# Substitutions in a minibinder against a DUF3576 domain-containing protein

The target is a DUF3576 domain-containing protein from Gammaproteobacteria.

Target sequence: MNMIPSRLISSLLGSMLLLVLSGCGNEQAVILGPQYWEDLGFKVETRPSPPRVGMNEFIVIASRDEYKPGVGLVVMLRVNKNDKWRQAIQDGFTGVYRRAVRVDDPATQFLYVHVRRSKDEKDETVLVFPLNQKPATSS

Starting binder sequence: VPEDDKPIDWSIEFFEAYSELEETPEIKELNRRFHEAQARDPVGPEARALDRELKRKMRRYHRAFKVRKAREGQ

Predicted starting complex, target first:
């Protein structure tokens, strides 16, 4: 009766292999806004979602008439007032502008989005999005 | 050519690395010209050509970044 500890070996090769692919899904983005300026609407997706302490990617989506890409903009992002404005990178001509910035306290801080038209330097605004949206659970 | 067409995987680390490229005189000038072109026509052929050139340089830098990251074990 002594020792026949022998069956653990076979069990698990297959399942262990399968899958670490679960990371392929879309993360559920928190949507900040909408906010409006002139004829433009702005929504912001975040990565991670919800925002957390550290570097976060903010994806600013500008549109006109709900469907036209908001093009011809210079978009700058900041959370901490001591940080420099960071220019968001334009994703082609889709109205999408993206940049990572540091967040120190998502429960109390805001994303500041400075928007200026390339056509007219004086045609500008700052939009303010609270970061403390309720988590995607909507609870 | 195919290498220049690969989409950029914007990770947090790459956004930080891109901040260095963004400050170079070449990229600052190209970005300035791009916004001037957009001021004339936001979706015109000049703006599109400059966007393509900007993206080509970003993709090349992104490739170099991924090589460095692989060496660091990240």
């Amino acid at each position: 009766m002594n020792m026949i500890p022998s069956r653990l070996i076979s069990s698990l090769l297959g399942s262990m292999l399968l899958l670490v692919l679960s990371g392929c899904g879309n993360e559920q983005a928190v949507i900040l806004g909408p906010q409006y300026w002139e004829d433009l609407g702005f929504k912001v997706e975040t990565r991670p979602s919800p925002p957390r302490v550290g570097m976060n990617e903010f994806i600013v989506i500008a549109s006109r008439d709900e469907y036209k890409p908001g093009v011809g903009l210079v978009v700058m992002l900041r959370v901490n007032k001591n940080d420099k404005w960071r220019q968001a990178i334009q994703d082609g001509f889709t109205g999408v502008y993206r940049r990572a910035v540091r967040v120190d306290d998502p429960a109390t801080q805001f994303l500041y989005v400075h928007v200026r038209r390339s056509k007219d330097e004086k045609d500008e605004t700052v939009l303010v999005f609270p970061l403390n949206q309720k988590p995607a659970t909507s609870s | 050519v195919p290498e220049d067409d690969k989409p950029i995987d914007w990770s947090i680390e790459f956004f930080e690395a891109y901040s260095e490229l963004e400050e170079t005189p070449e990229i600052k000038e190209l970005n300035r010209r791009f916004h001037e072109a957009q001021a004339r026509d936001p979706v015109g052929p000049e703006a599109r050509a400059l966007d393509r050139e900007l993206k080509r340089k970003m993709r090349r830098y992104h490739r170099a970044f991924k090589v460095r990251k692989a060496r660091e074990g990240q």

Every structure and binding outcome described here is computed rather than measured.

## 1. F15→M

With F15→M in the binder's first helix, predicted affinity decreases sharply. Phenylalanine lies against target E57, I89, R98, R99 and A100, whereas methionine keeps only A100 and adds target M55. A flexible chain probably cannot cover this patch as a flat ring does. The starting design remains the parent sequence.

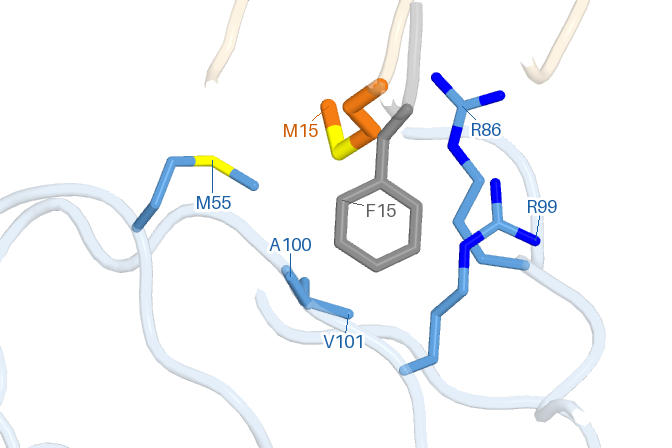
Binder F15→M near target M55, R86, R99, A100 and V101, with the old binder overlaid on the new pose (old side chain gray, new orange, target residues blue). Dashes in these pictures mark polar contacts in a single prediction; the description keeps to bonds found in a majority of the models.

## 2. Y18→L

Y18→L, also in helix 1, makes the design much less likely to bind, by the model, and is discarded. Tyrosine rests against target I89, while the leucine variant cannot be placed reliably on the target. Hydrophobic character alone appears insufficient here, although there are no new contacts to interpret.

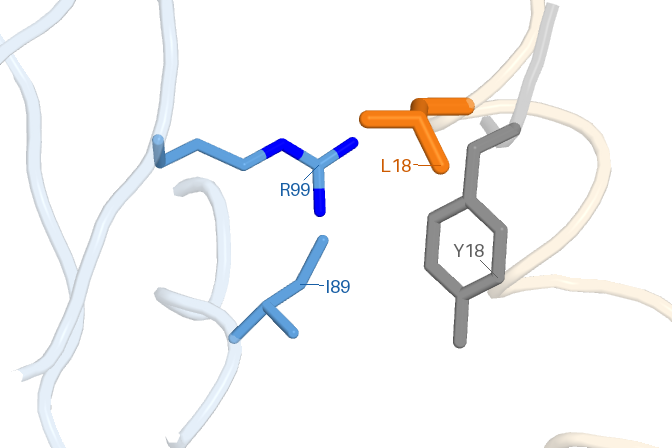
Binder Y18→L, overlaid on the parent's pose, with target I89 and R99.

## 3. Y18→Q

The modelled interaction gets far weaker with Y18→Q, so tyrosine stays. A polar amide replaces the ring that meets target I89, and again no dependable binding pose emerges. Together with step 2, this suggests that the ring's size or shape matters.

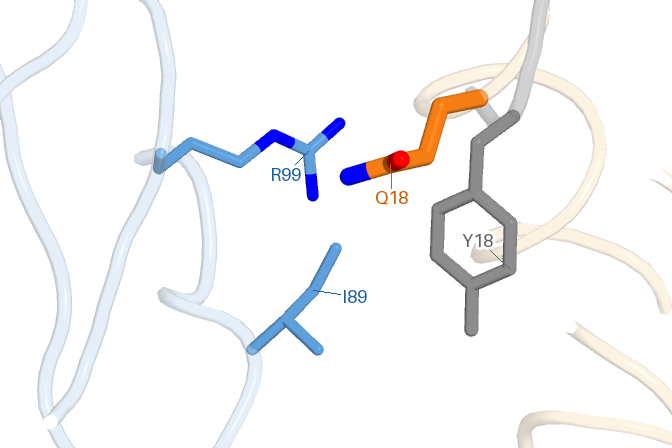
Binder Y18→Q, overlaid on the parent's pose, with target I89 and R99.

## 4. E22→A

E22→A in helix 1 causes a large decrease in predicted affinity and is dropped. Glutamate forms a salt bridge with target R99, which a methyl group cannot replace, and the variant's placement is uncertain. The cause could be lost charge, lost reach or both.

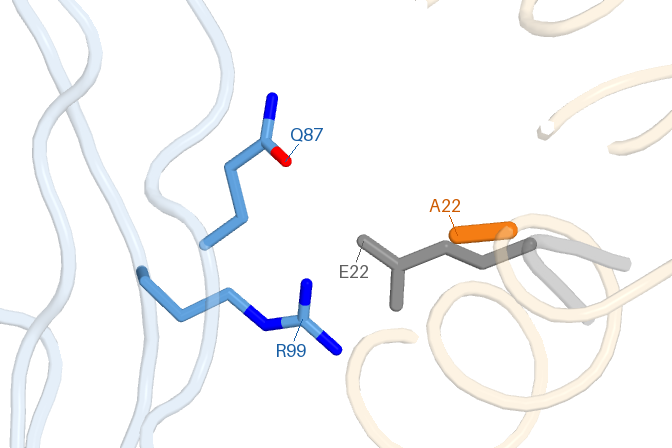
Binder E22→A, overlaid on the parent's pose, with target Q87 and R99.

## 5. F15→Y

With F15→Y, the modelled interaction gets stronger. Tyrosine preserves the ring's contacts with target E57, I89, R98, R99 and A100 and adds a hydrogen bond to E57. Elsewhere, binder W10 gains contact with target R98, and binder N31 loses its hydrogen bond to target Q87. The hydroxyl plausibly helps by giving the target's carboxylate a partner without disturbing the packing. This variant becomes the parent sequence.

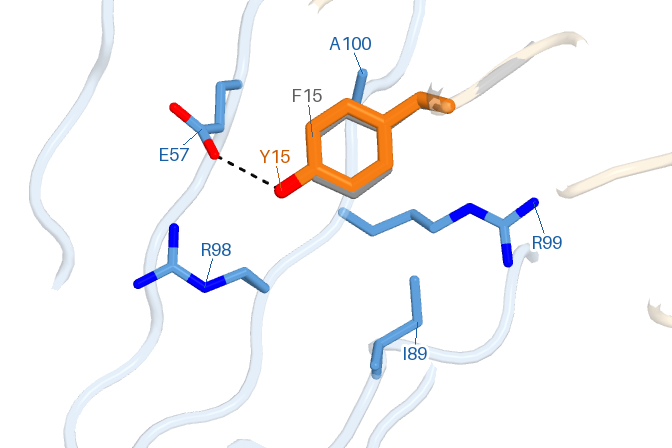
Binder F15→Y with target E57, I89, R98, R99 and A100.

## 6. S19→D

S19→D in helix 1 increases predicted affinity. In the parent sequence, serine hydrogen-bonds to target R86 and R99; aspartate forms salt bridges with both. A negative charge beside two arginines is the likely benefit, though other contacts also shift. Binder W10 now reaches target D91, binder F14 meets target I89, and binder Y15 hydrogen-bonds to target R98, while binder Q38 loses a hydrogen bond to target S118. The parent sequence now carries F15→Y + S19→D.

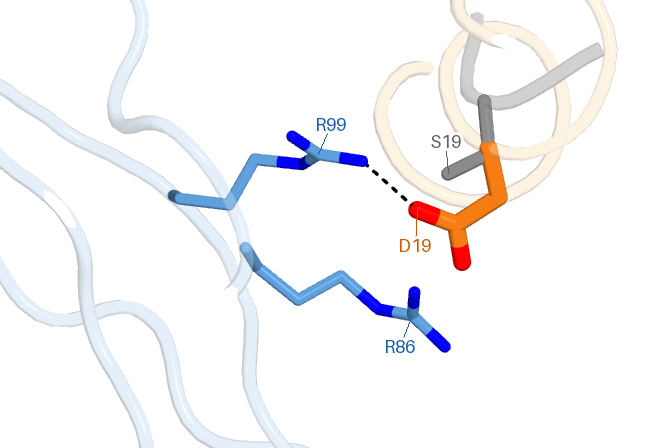
Binder S19→D with target R86 and R99.

## 7. E22→Y

Predicted affinity is essentially unchanged by E22→Y, which is not carried forward. The salt bridge to target R99 gives way to packing against target Q87. That contact may compensate, or binder D19, absent in step 4, may make a second acidic partner for R99 unnecessary.

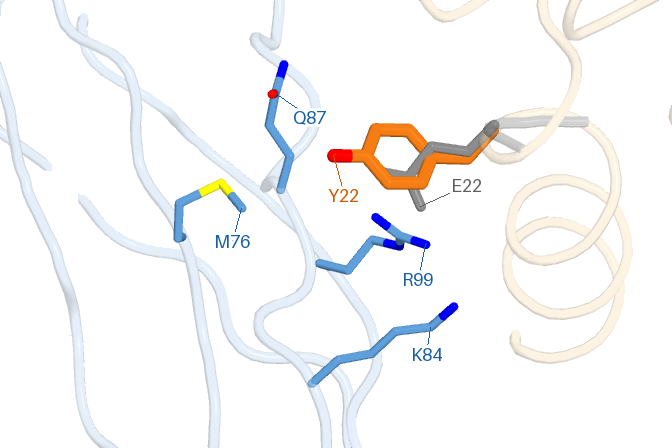
Binder E22→Y with target M76, K84, Q87 and R99.

## 8. Y18→F

Y18→F leaves the design about as likely to bind, by the model. Both rings lie against target I89 and R99, and binder N31 regains its hydrogen bond to target Q87. The hydroxyl seems dispensable, supporting the idea that leucine and glutamine fall short for lack of a ring. The parent sequence keeps Y18.

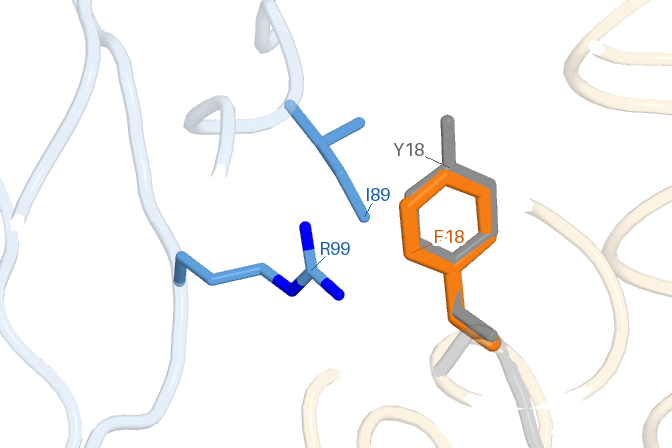
Binder Y18→F with target I89 and R99.

## 9. N31→Q

The modelled interaction holds steady with N31→Q in helix 2. Either amide only grazes target Q87, so the extra length adds no firm contact. Binder Y15 loses its hydrogen bond to target R98 at no evident cost. N31 is retained.

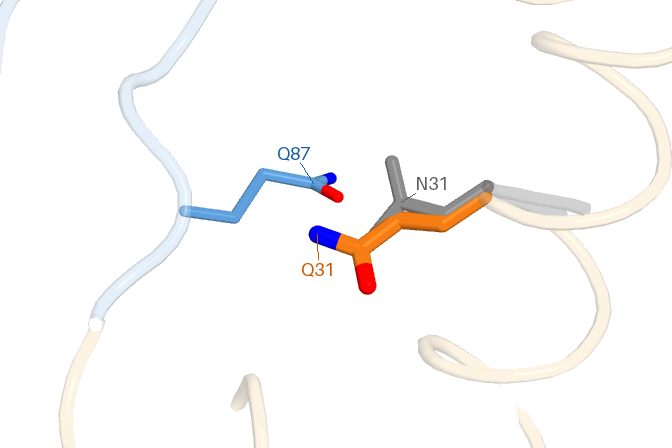
Binder N31→Q with target Q87.

## 10. F14→V

F14→V in helix 1 has little effect on predicted affinity and is not adopted. Phenylalanine touches target I89, whereas the shorter valine makes no consistent target contact. Binder W10, Y15, Y18 and M58 also meet I89 in the parent sequence, which may make F14 redundant.

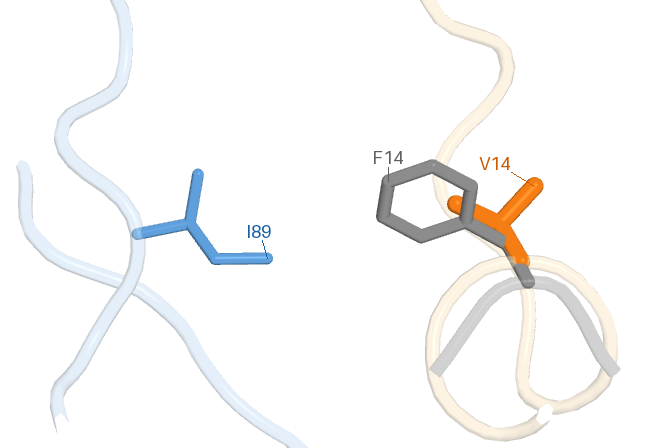
Binder F14→V with target I89.

## 11. Y15→F

After the reversion Y15→F, predicted affinity stays about the same. The hydrogen bonds to target E57 and R98 disappear, but the ring's packing is intact. The hydroxyl favored in step 5 may matter less once binder D19 supplies its salt bridges, although the contacts do not settle this. The parent sequence keeps Y15.

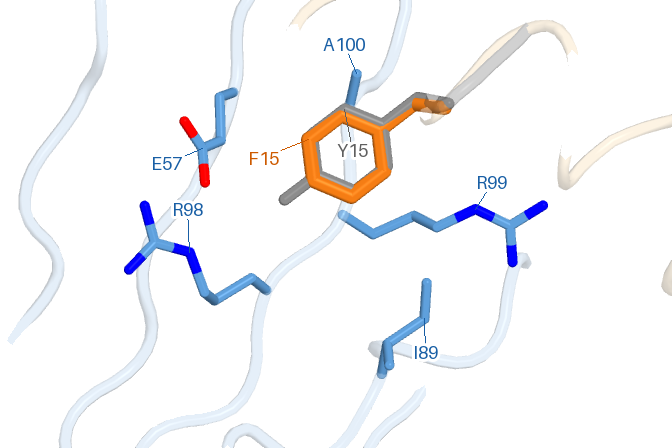
Binder Y15→F with target E57, I89, R98, R99 and A100.

## 12. A39→G

A39→G in helix 2 leaves the modelled interaction much as it was. Alanine's methyl group rests on target S118, while glycine only skims S118 and K119. This small contact apparently contributes little, and the parent sequence is unchanged.

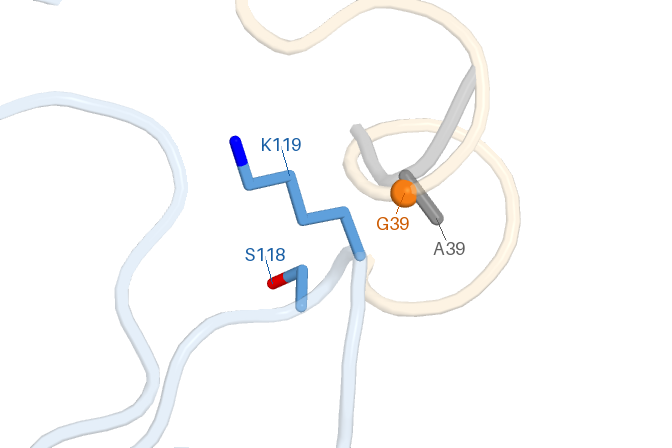
Binder A39→G with target S118 and K119.

## 13. A47→L

By the model, A47→L in helix 3 makes binding neither more nor less likely. Leucine contacts target F93 as alanine does, but binder F34 and V43 lose their contacts with that ring. Binder Q38 gains a hydrogen bond to the backbone of target L73 and contact with target S118. The added bulk seems to redistribute packing without improving it, and A47 stays.

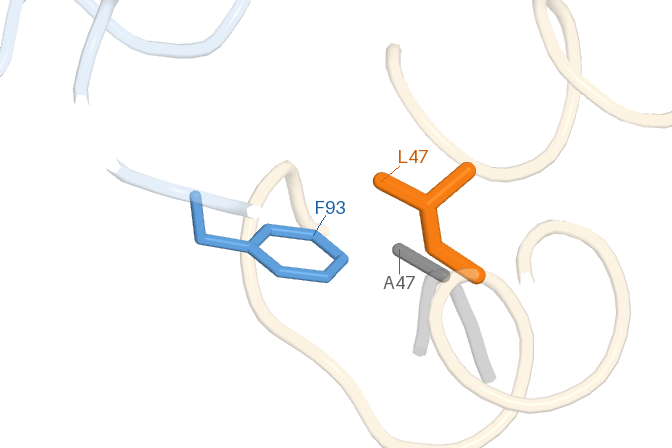
Binder A47→L with target F93.

## 14. Y15→H

Y15→H produces no clear change in predicted affinity and is set aside. Histidine keeps the hydrogen bond to target E57 and the packing against E57, R98, R99 and A100. It loses the I89 contact and the R98 hydrogen bond, but bonds to the backbone of A100. A smaller, polar aromatic ring thus appears adequate with binder D19 present.

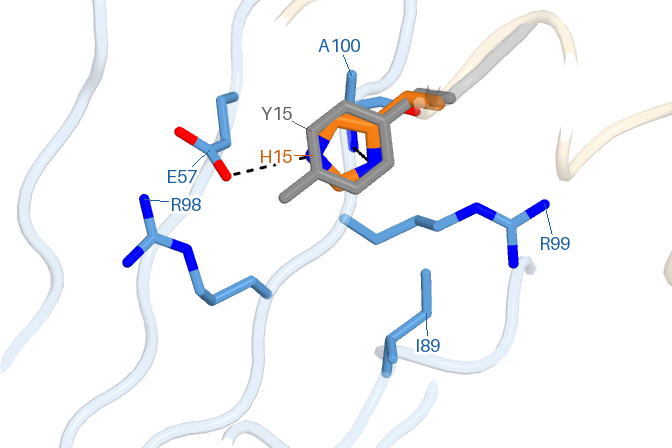
Binder Y15→H with target E57, I89, R98, R99 and A100.

## 15. Y18→R

With Y18→R, the modelled interaction gets much weaker. Arginine trades tyrosine's packing against target I89 and R99 for a salt bridge with target E57. Binder W10 loses its contacts with target I89, D91 and R98, while binder E22 settles against target I89 and R99, and binder E23 against target R86. These changes suggest a shifted helix whose new contacts cannot repay the lost aromatic packing. The substitution is rejected.

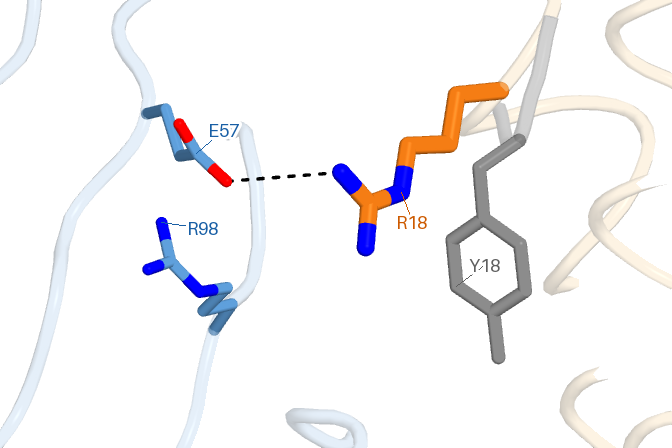
Binder Y18→R near target E57 and R98, with the old binder overlaid on the new pose.

## 16. P42→D

Predicted affinity remains about level with P42→D, in the loop between helices 2 and 3. Both residues contact target V71, and aspartate gains no salt bridge. This contact does not seem to require proline's rigid ring, but the parent sequence retains P42.

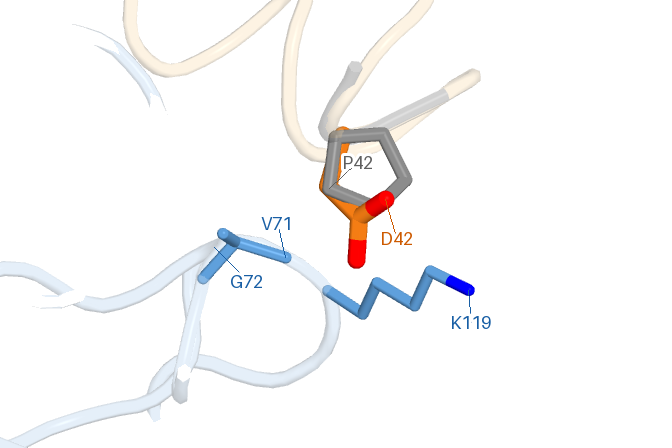
Binder P42→D with target V71, G72 and K119.

## 17. E22→Q

The E22→Q variant is, by the model, about as likely to bind as the parent sequence and does not replace it. The salt bridge to target R99 becomes a hydrogen bond, and binder Y15 loses its hydrogen bond to target R98. As in step 7, charge at position 22 appears optional alongside binder D19.

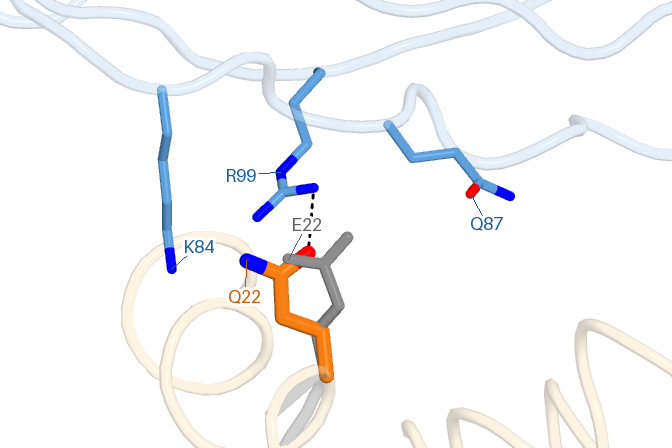
Binder E22→Q with target K84, Q87 and R99.

## Final design and target preferences

The best design carries F15→Y + S19→D. Its predicted affinity is far higher than that of the starting design, and its interface is modelled with confidence.

Final binder sequence: VPEDDKPIDWSIEFYEAYDELEETPEIKELNRRFHEAQARDPVGPEARALDRELKRKMRRYHRAFKVRKAREGQ

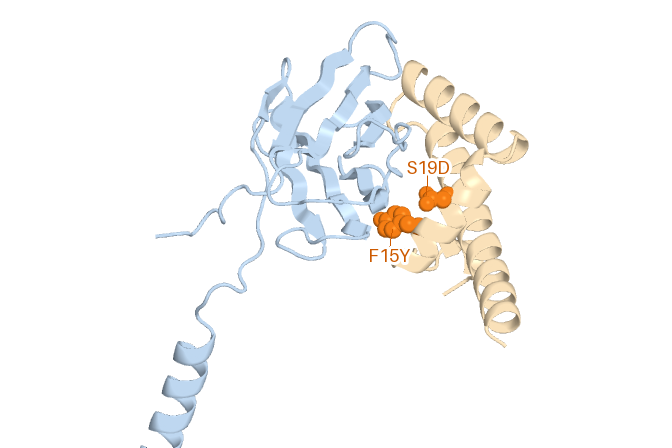
The final complex, with the target pale blue, the binder pale orange and the side chains from F15→Y + S19→D as orange spheres.

The predictions favor aromatic rings at binder positions 15 and 18, facing the target surface around I89 and R99. At 15, tyrosine also hydrogen-bonds to target E57, though phenylalanine and histidine do about as well once binder D19 is present. At 18, either tyrosine or phenylalanine serves.

They also favor aspartate at binder position 19, paired with target R86 and R99. In that setting, position 22 accepts glutamate, glutamine or tyrosine, all long enough to reach the target. Binder helices 2 and 3 and their connecting loop cover target V71, Q90 and F93, but the substitutions tried at binder positions 31, 39, 42 and 47 make little predicted difference, as does valine at 14.

The changes to avoid, by the model, are non-aromatic replacements of the two key rings: methionine at 15, and leucine, glutamine or arginine at 18, even where a new salt bridge forms. Alanine at 22 is also strongly disfavored, although of these substitutions only arginine is tested with binder D19 in place.